Binding lipid A biosynthesis acyltransferase with a minibinder

One phenylalanine stands out in this site on bacterial lipid A biosynthesis acyltransferase: it is the only aromatic residue there that sits on a strand. All structures and binding effects here are model predictions, and experiments might show otherwise.

Target: MKFLYYLFSILPSTIHYFISDILSFFLSFFYRKEVVKKNLLNSFPDFSKNKIKKITKLFYKNLCDVFIETIKGYSISKNELKSRVKYKNIEPINNHIKNNERVILITSHQCNWEWLLVSLEINLISNVHGIYKKLSSNIFDQIMYKGRSKFGTILIEDREAVRFLKNNLNSVKVLVIAADQSPGSKNTKVWTKMLNQDTAFFQGIESLPKITNSIVYFMSMKRIKRGKYTIEFKHLSSPPYDKDKTEILPSYASAVEDLINERPHEWLWSHKRWKLKKGIE

Starting binder: MTPYSDETDEEAWDRLERDWLDRVDRADANPDLDQAHAFGVFQGEILIDALDALTGGLVRRALRR

Folding the sequences together gives this model.
Amino acid sequence: MKFLYYLFSILPSTIHYFISDILSFFLSFFYRKEVVKKNLLNSFPDFSKNKIKKITKLFYKNLCDVFIETIKGYSISKNELKSRVKYKNIEPINNHIKNNERVILITSHQCNWEWLLVSLEINLISNVHGIYKKLSSNIFDQIMYKGRSKFGTILIEDREAVRFLKNNLNSVKVLVIAADQSPGSKNTKVWTKMLNQDTAFFQGIESLPKITNSIVYFMSMKRIKRGKYTIEFKHLSSPPYDKDKTEILPSYASAVEDLINERPHEWLWSHKRWKLKKGIE
Amino acid sequence: MTPYSDETDEEAWDRLERDWLDRVDRADANPDLDQAHAFGVFQGEILIDALDALTGGLVRRALRR
Repeated sequence: MKFLYYLFSILPSTIHYFISDILSFFLSFFYRKEVVKKNLLNSFPDFSKNKIKKITKLFYKNLCDVFIETIKGYSISKNELKSRVKYKNIEPINNHIKNNERVILITSHQCNWEWLLVSLEINLISNVHGIYKKLSSNIFDQIMYKGRSKFGTILIEDREAVRFLKNNLNSVKVLVIAADQSPGSKNTKVWTKMLNQDTAFFQGIESLPKITNSIVYFMSMKRIKRGKYTIEFKHLSSPPYDKDKTEILPSYASAVEDLINERPHEWLWSHKRWKLKKGIE
Repeated sequence: MTPYSDETDEEAWDRLERDWLDRVDRADANPDLDQAHAFGVFQGEILIDALDALTGGLVRRALRR
């Protein structure tokens, strides 16, 4: 199984993108079509029907490109990845590392978040720590783990994440997380407005930078053309923190919203983001 | 309940760990719940969901065993 995955990963990009185009056509009919439609209509009530249809089509194309590019990432060289993912303003992050200031990099499921994770390691002067969740398939879990860690990224399993951070905090210079998906109904939550909707975030993301005394940046990723991306950093918060004031997650939600408004087809619209309703839970 | 500013460092870490583990436990119990502040859940589940949809539900049944 791993050998077949590897053989598939080394195919020419033209074959990969041909397969991606075919897959996107079929996924647009069979994979969460109503979720995508409802999310777009609720988020952009002033968009025309034709604009929503165009964004939907581009969404599925981009989703399948992320999928196929993740497979390509299993065998991609450092040099090729550097040519495909460009960083516009990484020096502030490297300066924080040099000054022994811990940074939490919060991204969203926009563009190719998998290449974001892997490319970040080869562009920073310190190892990146990333939190990952084990997949239901043991074979795919091992494949993804190997692909994500291939350039030295230190992967922390989700269940162990807080214990690891508490016990190893001095060794963690850069932590990368994505926080734009819905918490569960019984989780402790922060509610804020995003895309015209009351939107719940997991409260632990507000607490984490405060407890670890960490600087927070948002990472935005934008597609320049097929298979080519740029990454930018936006400062969100720095210590000292007021532990009783909720401000990190609202700032993050605003940054996510700004990126989505600029590039609406590149966010993960297939996620049931607004399943939870404020006041009902 | 004590305001967060009144917590000791140990109490704050314990609260964060408790909330985090509760999130992980609930996500594990409900695999349809999309939870991501970790890279990885999306990629594998999207592929599995897509192949399962194309096979009429056979892929998810096979992966449970």

Each mutant is compared with the baseline, the best binder so far. Mutations are always in the binder.

Q: Which way does predicted affinity move with Q35P+V41E+L63R?

A: Upward, and this mutant becomes the baseline. In helix 2, Q35 only grazes the target, whereas proline rests against target L268 and H271. V41 leans on target K133; glutamate reaches L135 and hydrogen-bonds to the side chain and backbone of S136, plausibly suiting that loop's polar groups. Position 63, in helix 3, makes no lasting contact either way. The binder also shifts, so no single mutation can be credited.

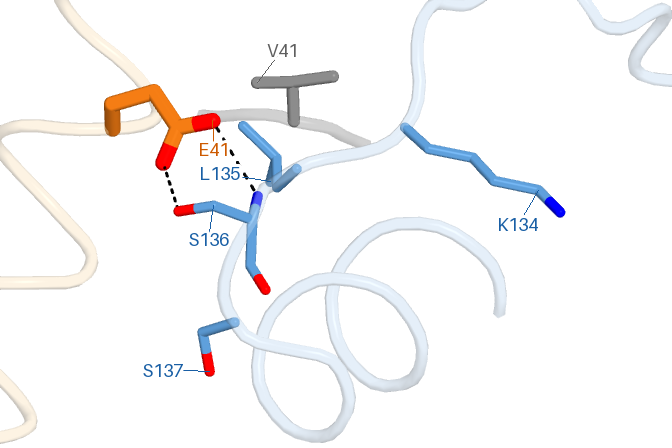
V41E near target L135 and S136, with the old binder overlaid on the new pose, old side chain gray, new orange and target residues blue. Only one of the repeated predictions is pictured each time, with dashes for its possible hydrogen bonds; the text goes by what most predictions agree on, which may be fewer bonds.

Q: Does L21D+D22Y strengthen predicted binding?

A: No, it stays about the same, and the baseline stands. In helix 1, position 21 trades packing on target R159 for a salt bridge with R163. Tyrosine 22, replacing a barely engaged aspartate, lies along target G184, K186 and N187. Binder L33 loses packing on that loop, perhaps offsetting the additions.

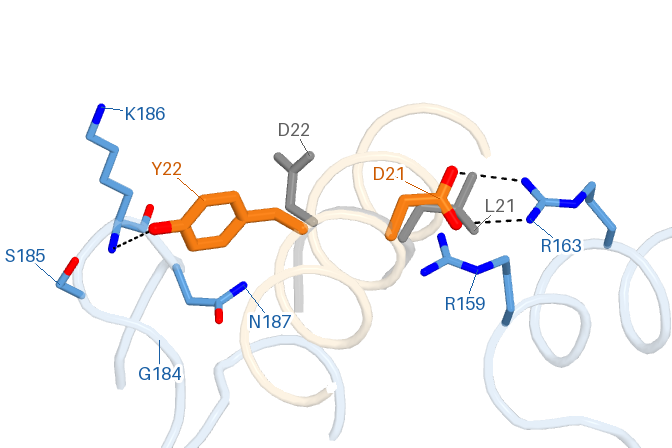
L21D+D22Y near target R159, R163, K186 and N187.

Q: Is D32Y+L33I a predicted gain, loss or neutral change?

A: A loss. Binder loop residue D32 forms salt bridges with target R32 and K272, while uncharged tyrosine merely touches R32. Isoleucine gives up most of L33's packing on target S182 to G184. Either change could be responsible.

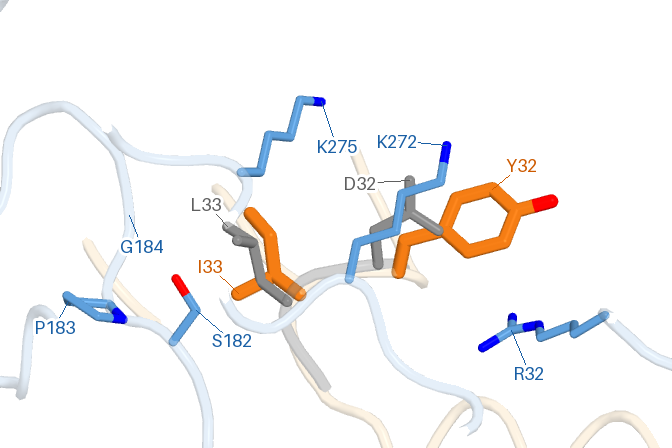
D32Y+L33I near target R32, S182, P183 and K272.

Q: Where does predicted affinity go with D14E+D28N?

A: Nowhere; it stays put. In helix 1, position 14 loses its salt bridge to target K166. Position 28 exchanges bridges to target K133 and R159 for a hydrogen bond to K133. These charge pairs seem dispensable, perhaps because water competes for them.

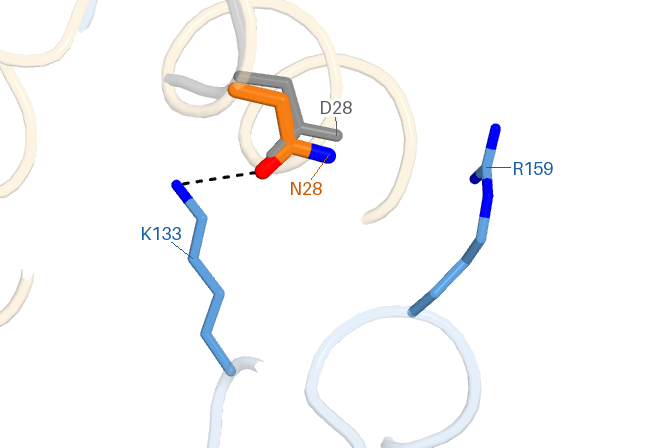
D28N near target K133 and R159.

Q: Is Y4L+A27Y predicted to tighten binding?

A: No, it changes little. In the binder's opening loop, leucine loses target Q203 but keeps K243 and the backbone hydrogen bond to D244, which needs no particular side chain. Tyrosine 27 extends from helix 1 to target Q181 and S182, which alanine does not reach, without net benefit.

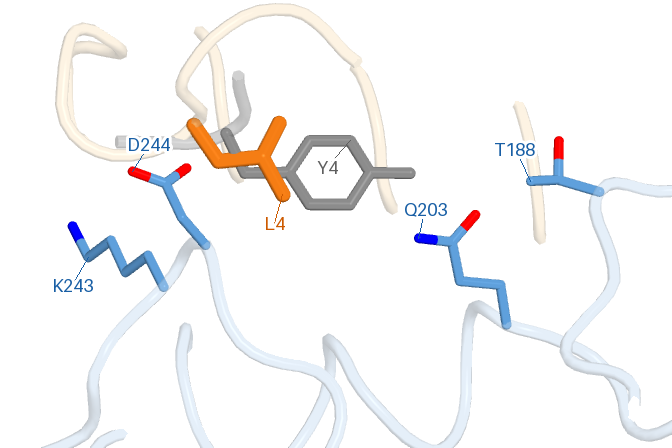
Y4L near target Q203, K243 and D244.

Q: Gain, loss or neutral: what is predicted for P35A+A38V+L47F?

A: Neutral. In helix 2, alanine keeps proline's contacts with target L268 and H271, and position 38 remains marginal. L47 nestles among target Y5, F67, I71 and F140; phenylalanine meets M1 and Y5 instead. This greasy patch apparently accepts either hydrophobic residue.

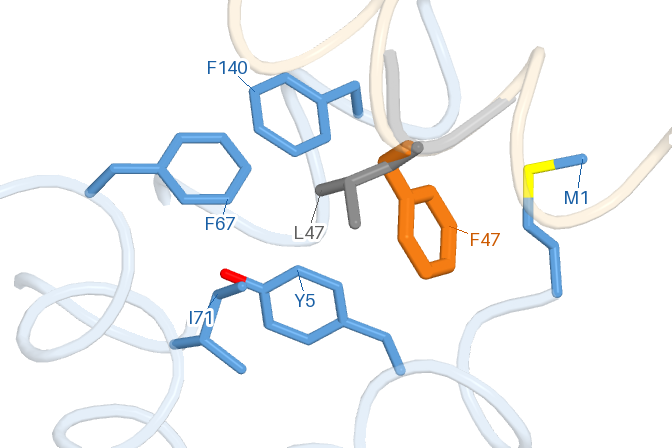
L47F near target M1, Y5, F67, I71 and F140.

Q: In which direction does F42L+Q43M move computed affinity?

A: Neither. In helix 2, the smaller leucine keeps target Y31 but loses L27, while methionine keeps target F67 but loses F140. Both can still cover nonpolar surface, which may explain the tolerance.

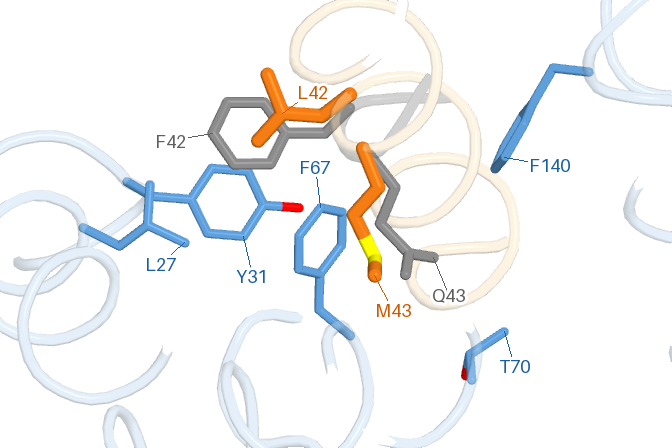
F42L+Q43M near target L27, Y31, F67 and F140.

Q: Does V24H+A27D+Q43M strengthen modelled binding?

A: No, it gets weaker. Histidine keeps valine's contacts with target D158 and R159, adding K133 and a hydrogen bond to D158. Aspartate 27 finds no steady partner, and methionine 43 trades target F140 for L23. Since Q43M appeared in a neutral mutant, suspicion falls on helix 1, where added bulk or charge may disturb neighboring packing.

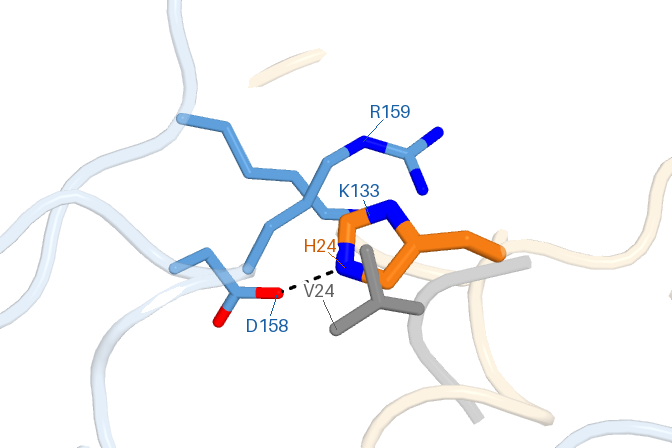
V24H near target K133, D158 and R159.

Q: How should D19T+G44D be labelled for predicted binding: gain, loss or neutral?

A: Loss. In helix 1, D19 lies against target F202, the strand phenylalanine, whereas threonine touches T188 instead. Binder L16 also loses target I211. In helix 2, aspartate puts a charge near nonpolar target F140 while scarcely touching it. Either mutation might carry the cost.

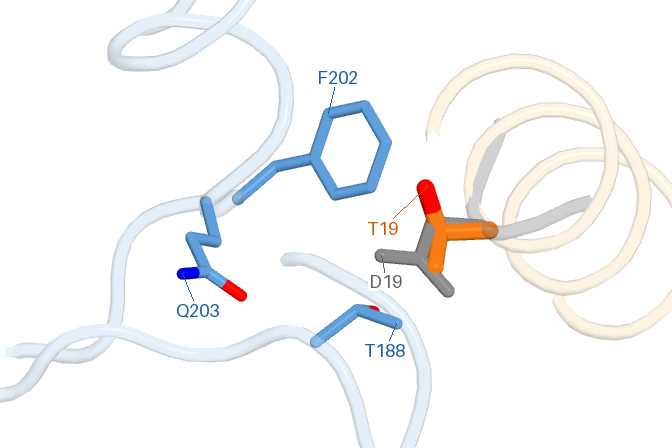
D19T near target T188 and F202.

Q: Which way does expected affinity move with R23W+A36G?

A: It holds level. Tryptophan in helix 1 gives up arginine's salt bridge to target D158, keeps F202 and adds Q181, N187 and I205. Glycine in helix 2 gives up alanine's packing on target H109 and W113. The effects may cancel.

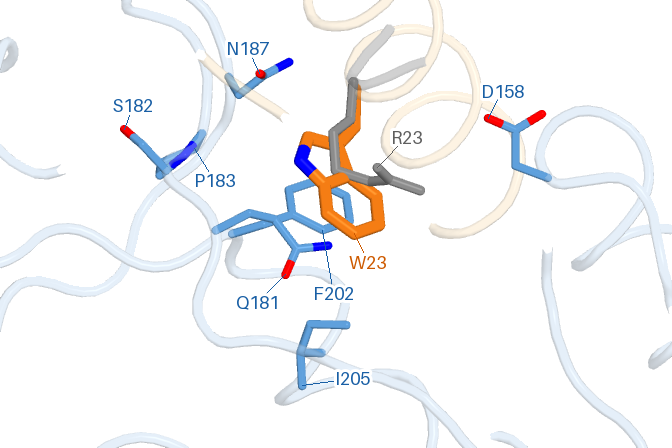
R23W near target D158, Q181, F202 and I205.

Q: Does E10D+R15L+A38V improve predicted binding?

A: No, it weakens. In helix 1, the shorter aspartate loses the salt bridge to target K166, and leucine cannot replace arginine's hydrogen bond to target S207. The binder shifts, and its S5 releases target D244. A38V remains marginal and appeared in a neutral mutant, so the lost polar contacts are likelier causes.

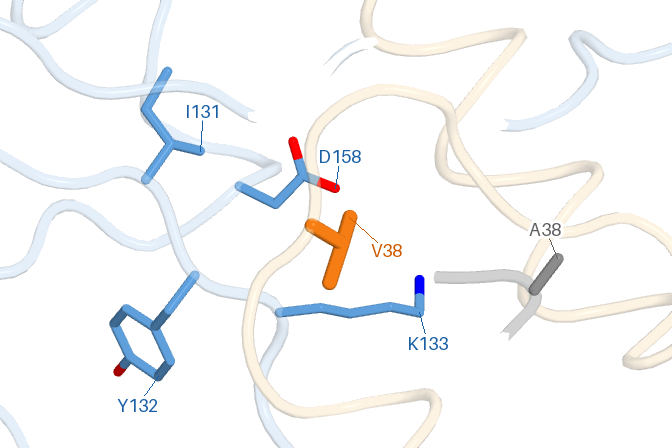
A38V near target I131, K133 and D158, with the old binder overlaid on the new pose.

Q: Does R15M+L16H+L47K count as a predicted gain, loss or neutral change?

A: A large loss, with no reliable placement of the binder, so its new contacts are unknown. In the baseline, R15 hydrogen-bonds to target S207, L16 fits among V162, G204, L208 and I211, and L47 occupies the patch around F67. Putting polar histidine and charged lysine into these hydrophobic sites is a plausible cause, though neither is tried alone.

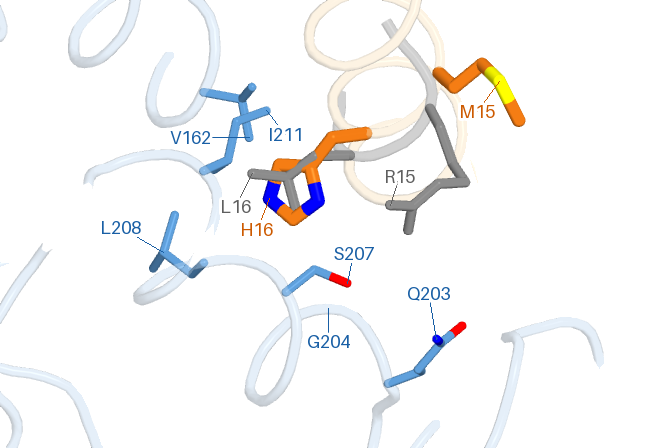
R15M+L16H near target V162, S207, L208 and I211.

Q: What direction does predicted affinity take with S5D+A38M?

A: Downward. Binder loop residue S5 hydrogen-bonds to target D244 through both backbone and side chain. Aspartate loses those bonds and sets one negative charge beside another, a likely penalty. Methionine 38 finds no lasting contact, where alanine had little.

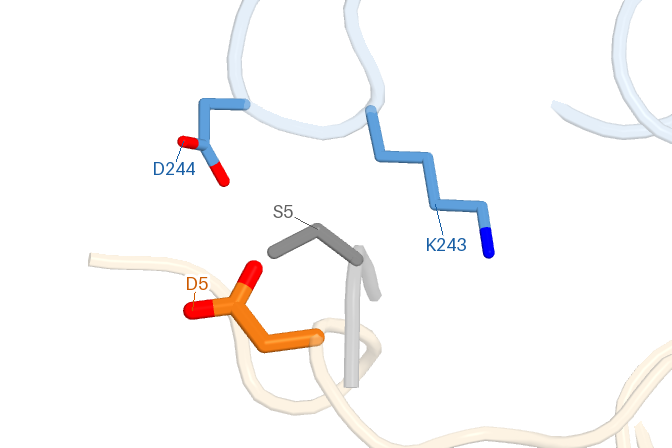
S5D near target K243 and D244.

Q: Is binding expected to strengthen with A36V+I48V+L51I?

A: No, it is much the same. These helix 2 swaps preserve both nonpolar character and partners: position 36 keeps target H109 and W113, 48 keeps M1, and 51 keeps M1 and L4.

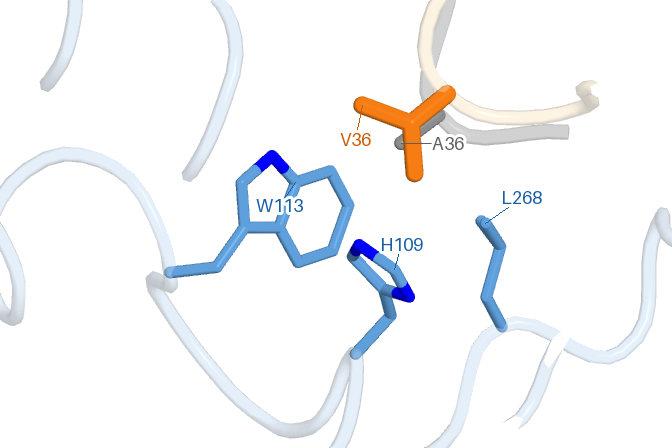
A36V near target H109, W113 and L268.

Q: Is R26E+G40S a gain, a loss or neutral in the predictions?

A: A gain, and it becomes the baseline. R26 in helix 1 only brushes the target, while glutamate settles against G184 and S185 and accepts hydrogen bonds from the latter's backbone and side chain. Binder D19 gains bonds to target N187. Serine 40 in helix 2, like glycine, makes only glancing contact. Gripping the loop may explain the gain, but neither mutation is isolated.

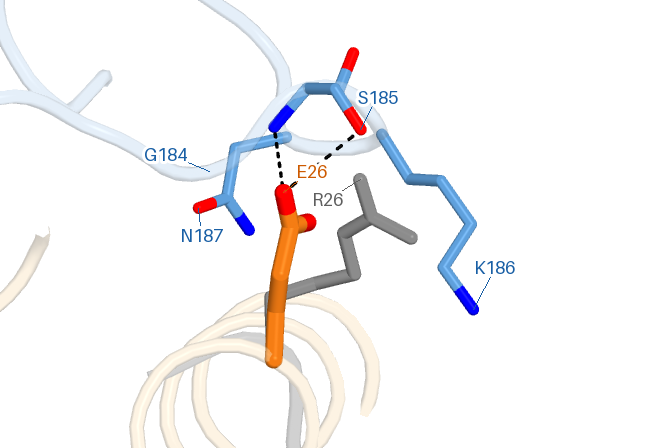
R26E near target G184, S185 and N187.

Q: Where does modelled affinity move with E10Q+L21S+E26Q?

A: It stays level, so the baseline stands. In helix 1, glutamine 10 replaces the salt bridge to target K166 with a hydrogen bond, and serine 21 hydrogen-bonds to target R159 where leucine packed. Glutamine 26 still bonds to the target backbone, at S185 and K186, suggesting that this position needs hydrogen bonding more than negative charge.

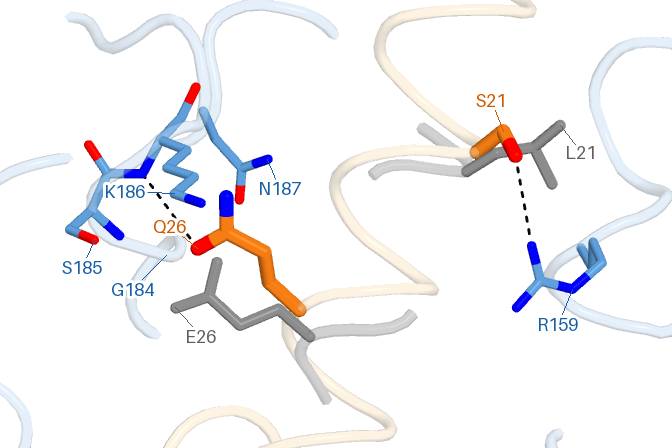
L21S+E26Q near target R159, S185 and K186.

The best design carries R26E+Q35P+G40S+V41E+L63R. It is predicted to bind far better than the start, with a confidently modelled interface.

Final binder: MTPYSDETDEEAWDRLERDWLDRVDEADANPDLDPAHAFSEFQGEILIDALDALTGGLVRRARRR

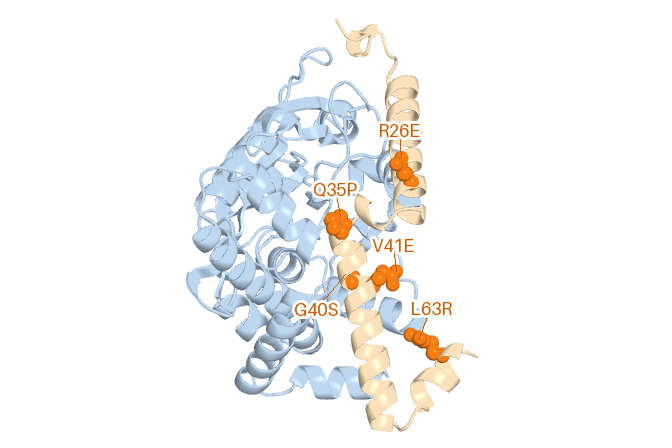
The final complex, with the target pale blue, the binder pale orange and side chains that differ from the start as orange spheres.

The predictions favor hydrophobic anchors on both contacting helices. Binder L16, with the never-mutated W13 and W20, covers the surface around target V162, L208 and I211, while leucine or phenylalanine at 47 serves the patch near target Y5. Around these, they favor hydrogen-bonding side chains that reach target loops: glutamate at 41 for S136, glutamate or glutamine at 26 for S185, and serine at 5 for D244. Binder E10, R15, D19, D32 and L33 seem worth keeping, although glutamine also serves at 10.

The changes to avoid, each inferred from combined mutations, are polar or charged replacements at 16 and 47, an acid facing target D244, removal of the acid between target R32 and K272, and histidine at 24 together with aspartate at 27. Extra contacts alone do not reliably raise predicted affinity.